The target is large ribosomal subunit protein bL17.

Target sequence: MRHKHGYRKLGRTSSHRAALLKNMAIAVIKYEKIETTLPKAKELRGYVEKLITKAGVGGDHAHKTVFAALQDKECTKKLVNEIAPKYVERNGGYTRIIKTRIRKGDAAPMAFLELV

Starting nanobody, numbered sequentially along the chain: QVQLVESGGGLVQPGGSLRLSCAASGFTFSQYNMTWVRQAPGKGPEWIAVITAGGYTHRTDSTKGRFTISRDNAKNTLYLQMTSLKPEDTALYYCAKIERRDGGLRLDYRGPGTQVTVSS

Structure prediction before any mutation:
């Protein structure tokens, strides 16, 4: 479902996509809401929610794990200390996708991904 | 094995204050986010507040800022300072460790809880 290219090309684009996911996740942590295409929002949801769960336990391990993924000191602090602790007693469902519009140029379905 | 032992509850008049304690052992207390939860008679558990390993706190709006969570990592102890107590605060209070389980976050209730009764 997330594979849009051949295996070889996906390997190279996997590194590029990982960087894009990281940057989008940083934006979600900073602004708590971003707009992107619906397929990207769905992929980003999984990425961000896994980070929130990893961060929610706390401690040095949570910091190291989140920092290894985001490589952004301030976003790591925010996720571990401010965002993730609010989601006690949740088994996922830390974000929601709200479909917004169809982008004119390429008719792409757009959506917000936001923290609940 | 993880142990959490709550204490400090009791009978108190409306407007009074109490400080609950939770003694933790069997895990590296300083490395976990910790929380307080209460359960009133006939109701399900209600989350009160969380404190991160690093000391950041978040609390439920339902207590209107009257309760303050804190921790002393050197003593492996979690605290809940309660002020301006009301009859609706009557409940059994538990501390819990936050764990990662089955891909999600779970509250690990291990102790007997400590009873808080607010009554004239």
């Amino acid at each position: 479902m997330r594979h849009k290219h051949g295996y070889r090309k996906l390997g190279r684009t996997s590194s590029h996509r990982a960087a894009l996911l990281k940057n989008m996740a940083i934006a979600v942590i900073k602004y708590e809401k971003i707009e992107t295409t619906l397929p990207k929002a769905k992929e980003l949801r999984g990425y961000v929610e896994k980070l929130i769960t990893k961060a929610g336990v706390g401690g040095d391990h949570a910091h190291k794990t989140v920092f290894a993924a985001l490589q952004d000191k301030e976003c790591t602090k925010k996720l571990v200390n401010e965002i993730a602790p609010k989601y006690v007693e949740r088994n996922g469902g830390y974000t929601r996708i709200i479909k917004t519009r169809i982008r004119k140029g390429d008719a792409a379905p757009m959506a917000f991904l936001e923290l609940v | 094995q993880v142990q959490l032992v709550e204490s400090g509850g009791g009978l108190v008049q409306p407007g009074g204050s109490l400080r609950l304690s939770c003694a933790a052992s069997g895990f590296t207390f300083s490395q976990y986010n910790m929380t307080w939860v209460r359960q009133a008679p006939g109701k399900g558990p209600e989350w009160i507040a969380v404190i991160t390993a690093g000391g950041y706190t978040h609390r439920t709006d339902s207590t209107k800022g009257r309760f303050t969570i804190s921790r002393d990592n050197a003593k492996n102890t979690l605290y809940l300072q309660m002020t301006s107590l009301k009859p609706e605060d009557t409940a059994l209070y538990y501390c819990a460790k936050i764990e990662r389980r089955d891909g999600g976050l779970r509250l690990d209730y291990r102790g007997p809880g400590t009873q808080v009764t607010v009554s004239s």

All structures and effects on binding described here come from a structure prediction model's assessment of the interface, and none is measured.

## Mutant 1: I98V

The substitution I98V shortens the binder's Ile98, a CDR3 residue that rests against target Val88. Predicted binding is improved, and the mutant becomes the incumbent, the design on which further substitutions are made. Val98 keeps the contact, so the smaller hydrophobic side chain may simply fit more comfortably.

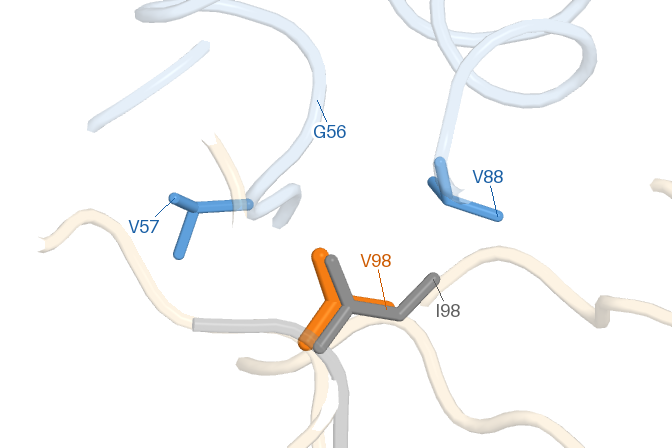
I98V beside target Gly56, Val57 and Val88, with the old side chain gray, the new one orange and target residues blue. Here and below, any dashes link polar atoms that lie close in one sampled model; some don't hold up in repeat predictions, and the text doesn't count them.

## Mutant 2: R100Y

In CDR3, R100Y replaces an arginine lying against target Thr53 and Lys54. The mutant scores below the incumbent and is set aside. Tyr100 touches the same residues, so the contacts do not explain the loss, although a large, rigid ring may suit this helix surface poorly.

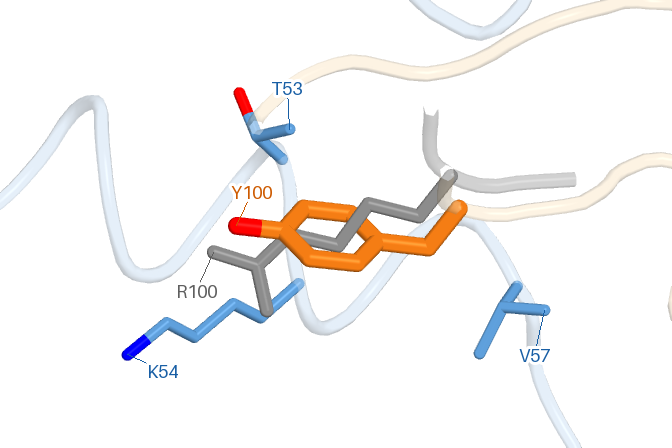
R100Y with target Thr53, Lys54 and Val57.

## Mutant 3: R106S

Arg106 of CDR3 hydrogen-bonds to target Asn91, and R106S exchanges it for a short polar residue. The mutant is expected to be a much weaker binder and is dropped. It cannot be placed reliably on the target, perhaps because serine lacks the reach to secure the target loop.

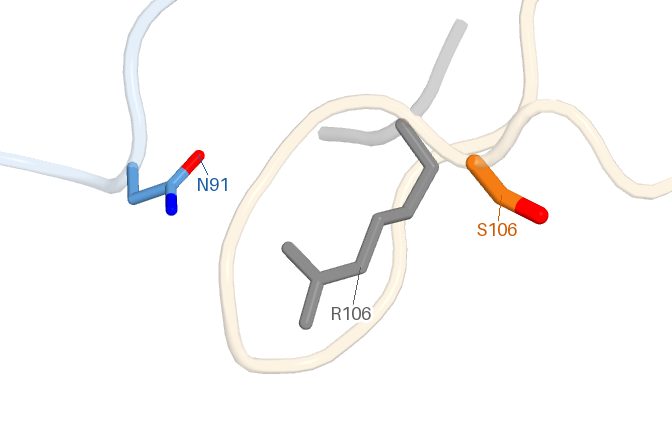
R106S with target Asn91.

## Mutant 4: N33H

N33H alters CDR1, where Asn33 hydrogen-bonds to the backbone of target Gly56, lies against Val57 and forms a main-chain hydrogen bond with it. The substitution is predicted to be very harmful, and Asn33 stays. No dependable binding geometry emerges. The imidazole ring may be too bulky so close to the target backbone.

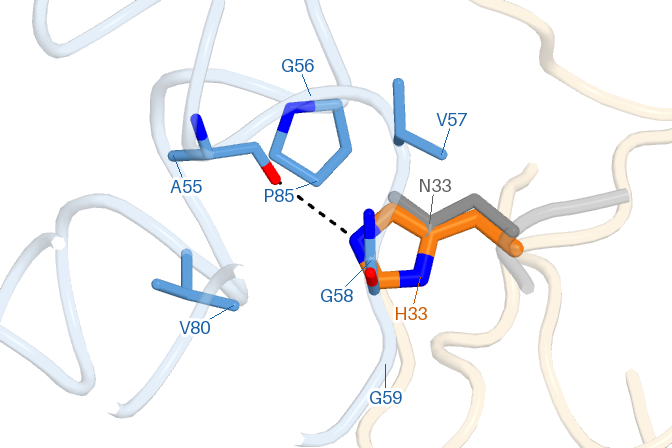
N33H amid target residues including Gly56, Val57 and Pro85.

## Mutant 5: G104R

G104R adds a long, charged side chain at CDR3 Gly104, which only grazes target Thr53 and Asn91. This mutant scores above the incumbent and replaces it. Arg104 makes the same marginal contacts, leaving the gain unexplained. One possibility is that replacing glycine restrains the loop.

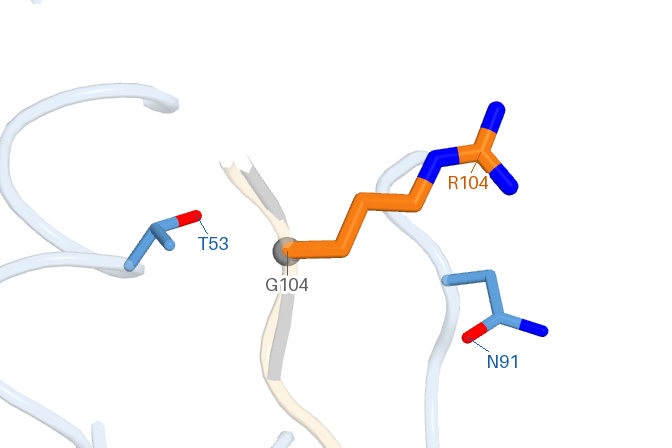
G104R near target Thr53 and Asn91.

## Mutant 6: V50T

Val50 in CDR2 sits against target Pro85 and Val88, and V50T swaps one of its methyl groups for a hydroxyl. Predicted binding is reduced, so valine is retained. Thr50 hardly reaches either residue, which suggests that this nonpolar patch prefers a hydrophobic partner.

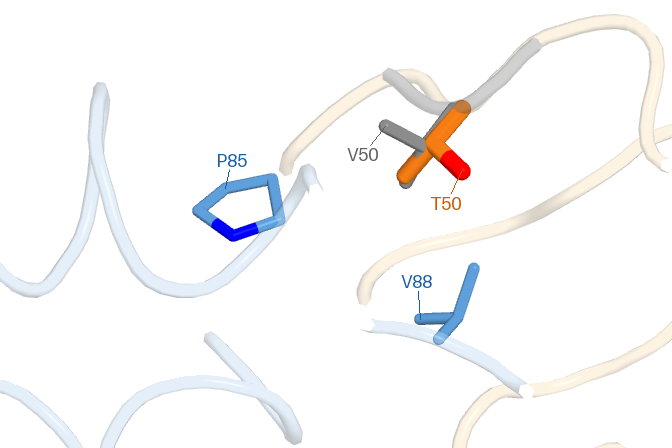
V50T facing target Pro85 and Val88.

## Mutant 7: Q31S

Q31S shortens Gln31 of CDR1, which lies against target Asp60 and hydrogen-bonds to its side chain and backbone. The mutant scores far below the incumbent and is discarded. Ser31 merely brushes target Gly58 and Gly59. It can form hydrogen bonds, but is probably too short to bring them to Asp60.

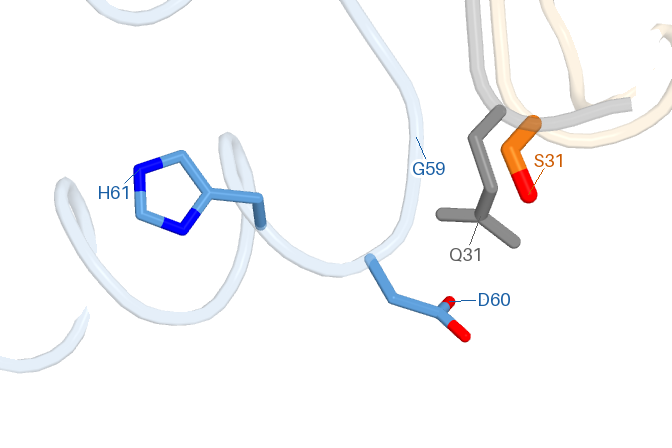
Q31S with target Gly59, Asp60 and His61.

## Mutant 8: N33Q

N33Q adds a methylene to binder Asn33, the partner of target Gly56 and Val57, while preserving its amide. This is predicted to weaken binding greatly, and the incumbent stands. The model finds no trustworthy arrangement of the complex, suggesting that the amide is useful only at the length asparagine provides.

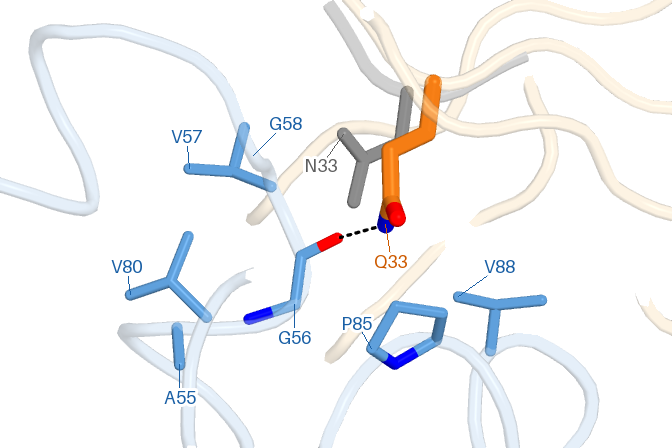
N33Q amid target residues including Gly56, Val57 and Val88.

## Mutant 9: L107A

Leu107 in CDR3 contacts target Val88 and Glu89, and L107A trims its side chain to a methyl group. The mutant is expected to be a stronger binder and becomes the incumbent.

Ala107 still touches Glu89 and now hydrogen-bonds to it through its own backbone. Elsewhere in the binder, Arg100 gains contact with target Val57, the Gly103 backbone bonds to target Thr53, and Arg104 bonds to the backbone of target Gly92. Binder positions 50 and 107 lose contact with Val88. Removing bulk plausibly lets CDR3 settle closer to the target.

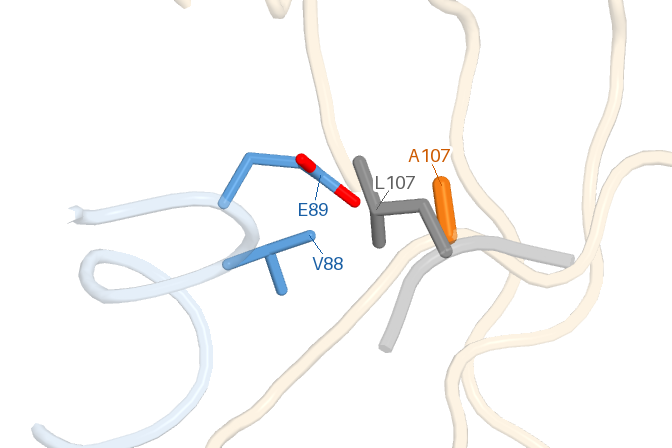
L107A beside target Val88 and Glu89.

## Mutant 10: A107V

A107V puts a branched side chain on binder Ala107, which touches target Glu89 and bonds to it through the main chain. The substitution is predicted to be harmful, and alanine is kept. Val107 preserves these interactions, so the contacts offer no explanation. Taken with leucine, however, the result suggests that space here is limited.

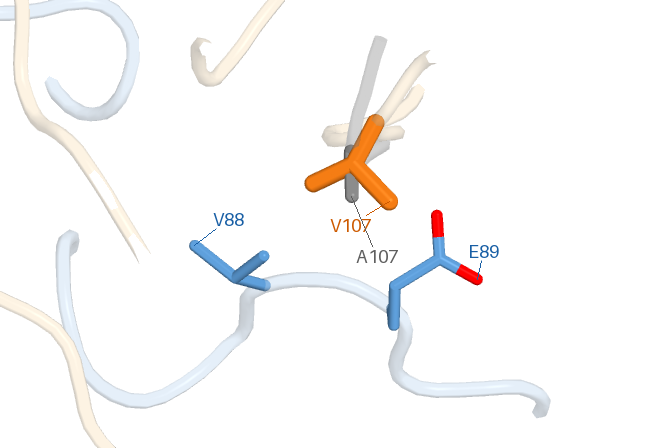
A107V beside target Val88 and Glu89.

## Mutant 11: R104H

R104H replaces the CDR3 arginine that now hydrogen-bonds to the backbone of target Gly92. Predicted binding is essentially unchanged, and Arg104 remains. His104 only skims target Thr53, Arg90, Gly92 and Tyr94. The bond therefore seems dispensable, consistent with the earlier gain arising from the replacement of glycine.

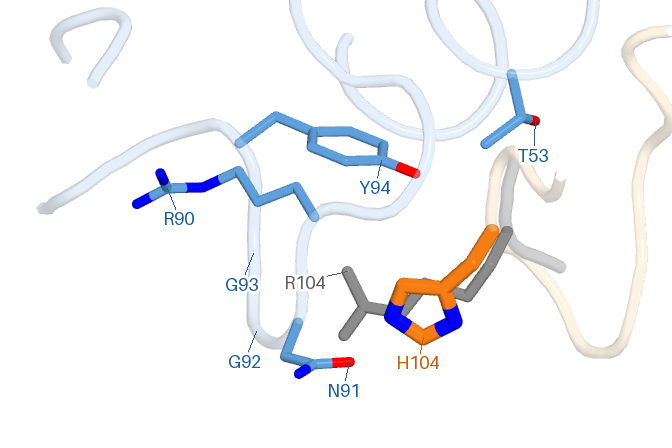
R104H with target Thr53 and the stretch from Arg90 to Tyr94.

## Mutant 12: G103N

Gly103 of CDR3 bonds to target Thr53 through its backbone, and G103N gives it an amide side chain. The substitution is predicted to be harmless, though it is not adopted. Asn103 keeps the bond, which needs no side chain. Binder Arg104 loses its bond to target Gly92, again at no evident cost.

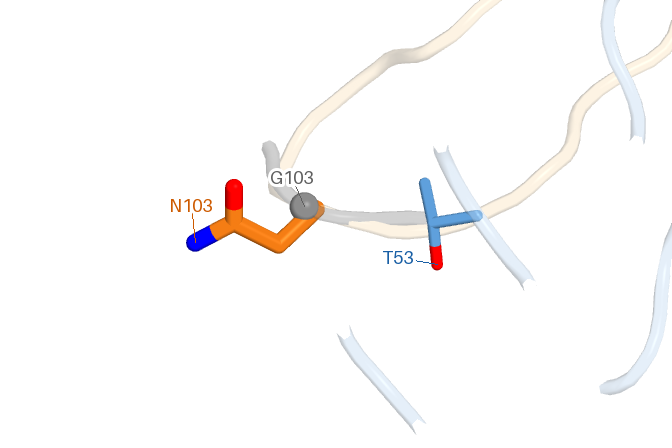
G103N next to target Thr53.

## Mutant 13: R100H

R100H places histidine at binder Arg100, which in the incumbent lies across target Thr53, Lys54 and Val57. The mutant scores about level with the incumbent, which is retained. His100 contacts only Thr53, implying that the contacts with Lys54 and Val57 add little.

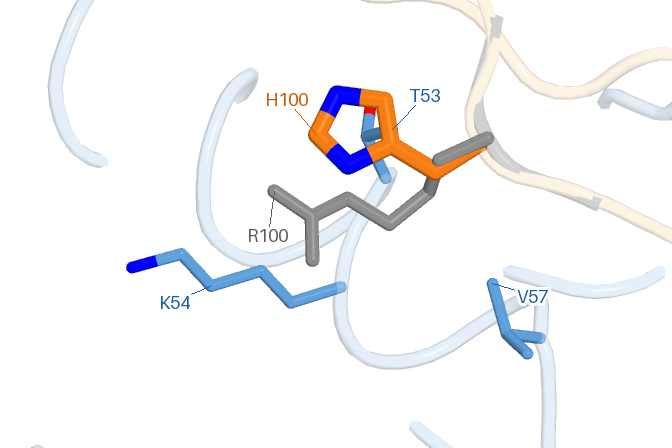
R100H with target Thr53, Lys54 and Val57.

## Mutant 14: G103D

G103D introduces a negative charge at binder Gly103, whose main chain bonds to target Thr53. Predicted binding stays about the same, and glycine is kept. Asp103 maintains the bond as asparagine does, so this position appears to contribute chiefly through its backbone.

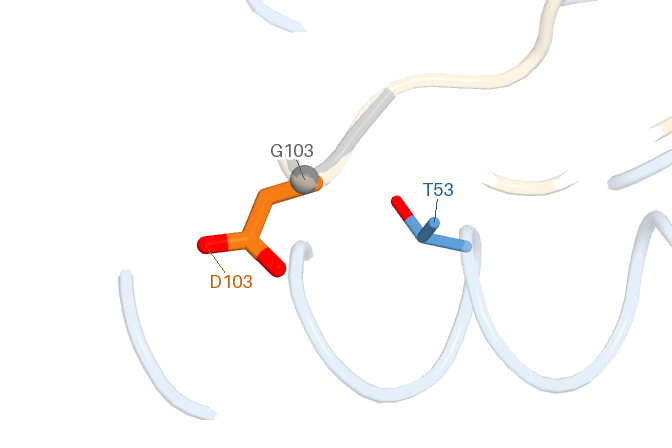
G103D next to target Thr53.

## Mutant 15: N33R

N33R puts a long, cationic side chain where binder Asn33 engages target Gly56 and Val57. Predicted binding is sharply reduced, and the mutant is rejected. Its placement on the target is uncertain. Histidine, glutamine and arginine differ in chemistry but all exceed asparagine in size, which points to a tight site.

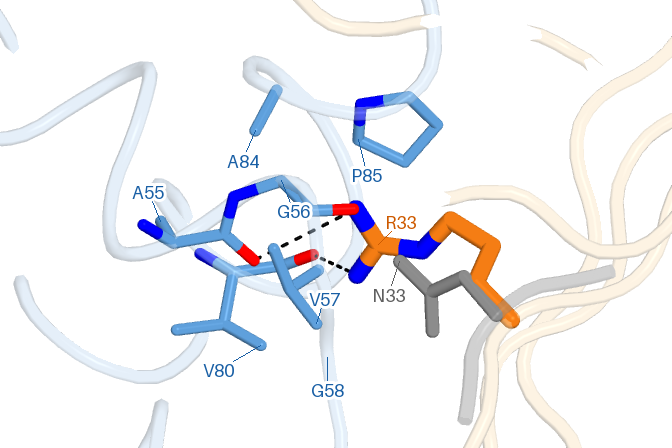
N33R amid target residues including Gly56, Val57 and Ala84.

## Mutant 16: R100S

R100S removes most of the CDR3 side chain that spans target Thr53, Lys54 and Val57. The substitution is predicted to be roughly neutral, and the incumbent stays. Ser100 makes only glancing contact with Thr53 and Val57. Packing here thus seems optional, and tyrosine's penalty, seen in an earlier incumbent, more likely reflects awkward bulk than the loss of arginine.

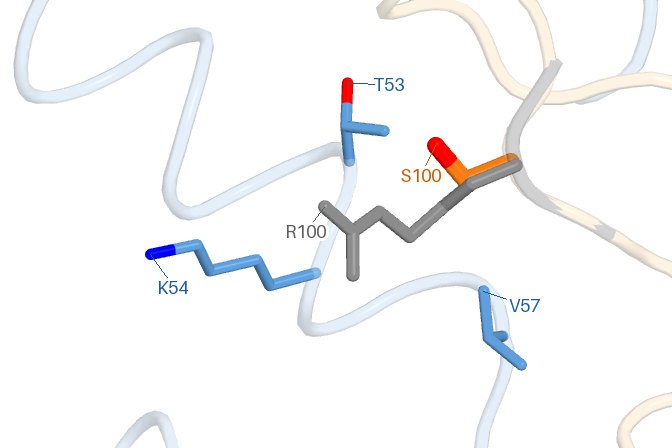
R100S with target Thr53, Lys54 and Val57.

## The resulting design

The best design of the series is mutant 9, which carries I98V, G104R and L107A. It has a confidently modelled interface and is expected to be a much stronger binder than the starting nanobody.

Final sequence: QVQLVESGGGLVQPGGSLRLSCAASGFTFSQYNMTWVRQAPGKGPEWIAVITAGGYTHRTDSTKGRFTISRDNAKNTLYLQMTSLKPEDTALYYCAKVERRDGRLRADYRGPGTQVTVSS

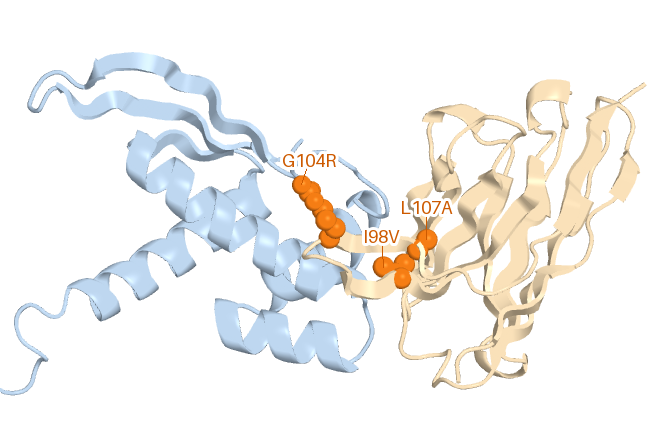
The whole final complex, with the target pale blue, the binder pale orange and side chains that differ from the start as orange spheres.

The predictions favor a binder with polar side chains of well-matched length: Gln31 reaching target Asp60, Asn33 fitted against target Gly56 and Val57, and Arg106 reaching the target loop, where it bonds to the Arg90 backbone in the final model. Hydrophobic valines are preferred at binder positions 50 and 98, against target Pro85 and Val88 respectively. Alanine is favored at 107, apparently allowing the CDR3 backbone to approach target Glu89, and arginine or histidine serves at 104. Binder Tyr32, Trp47, Thr52, Tyr56, His58 and Leu105 also line the interface, but their preferences are untested.

Binder position 100 tolerates histidine or serine, and 103 tolerates asparagine or aspartate. The predictions argue against enlarging residue 33, shortening 31 or 106 to serine, placing a hydroxyl at 50, leaving glycine at 104, introducing tyrosine at 100, or adding bulk at 98 or 107.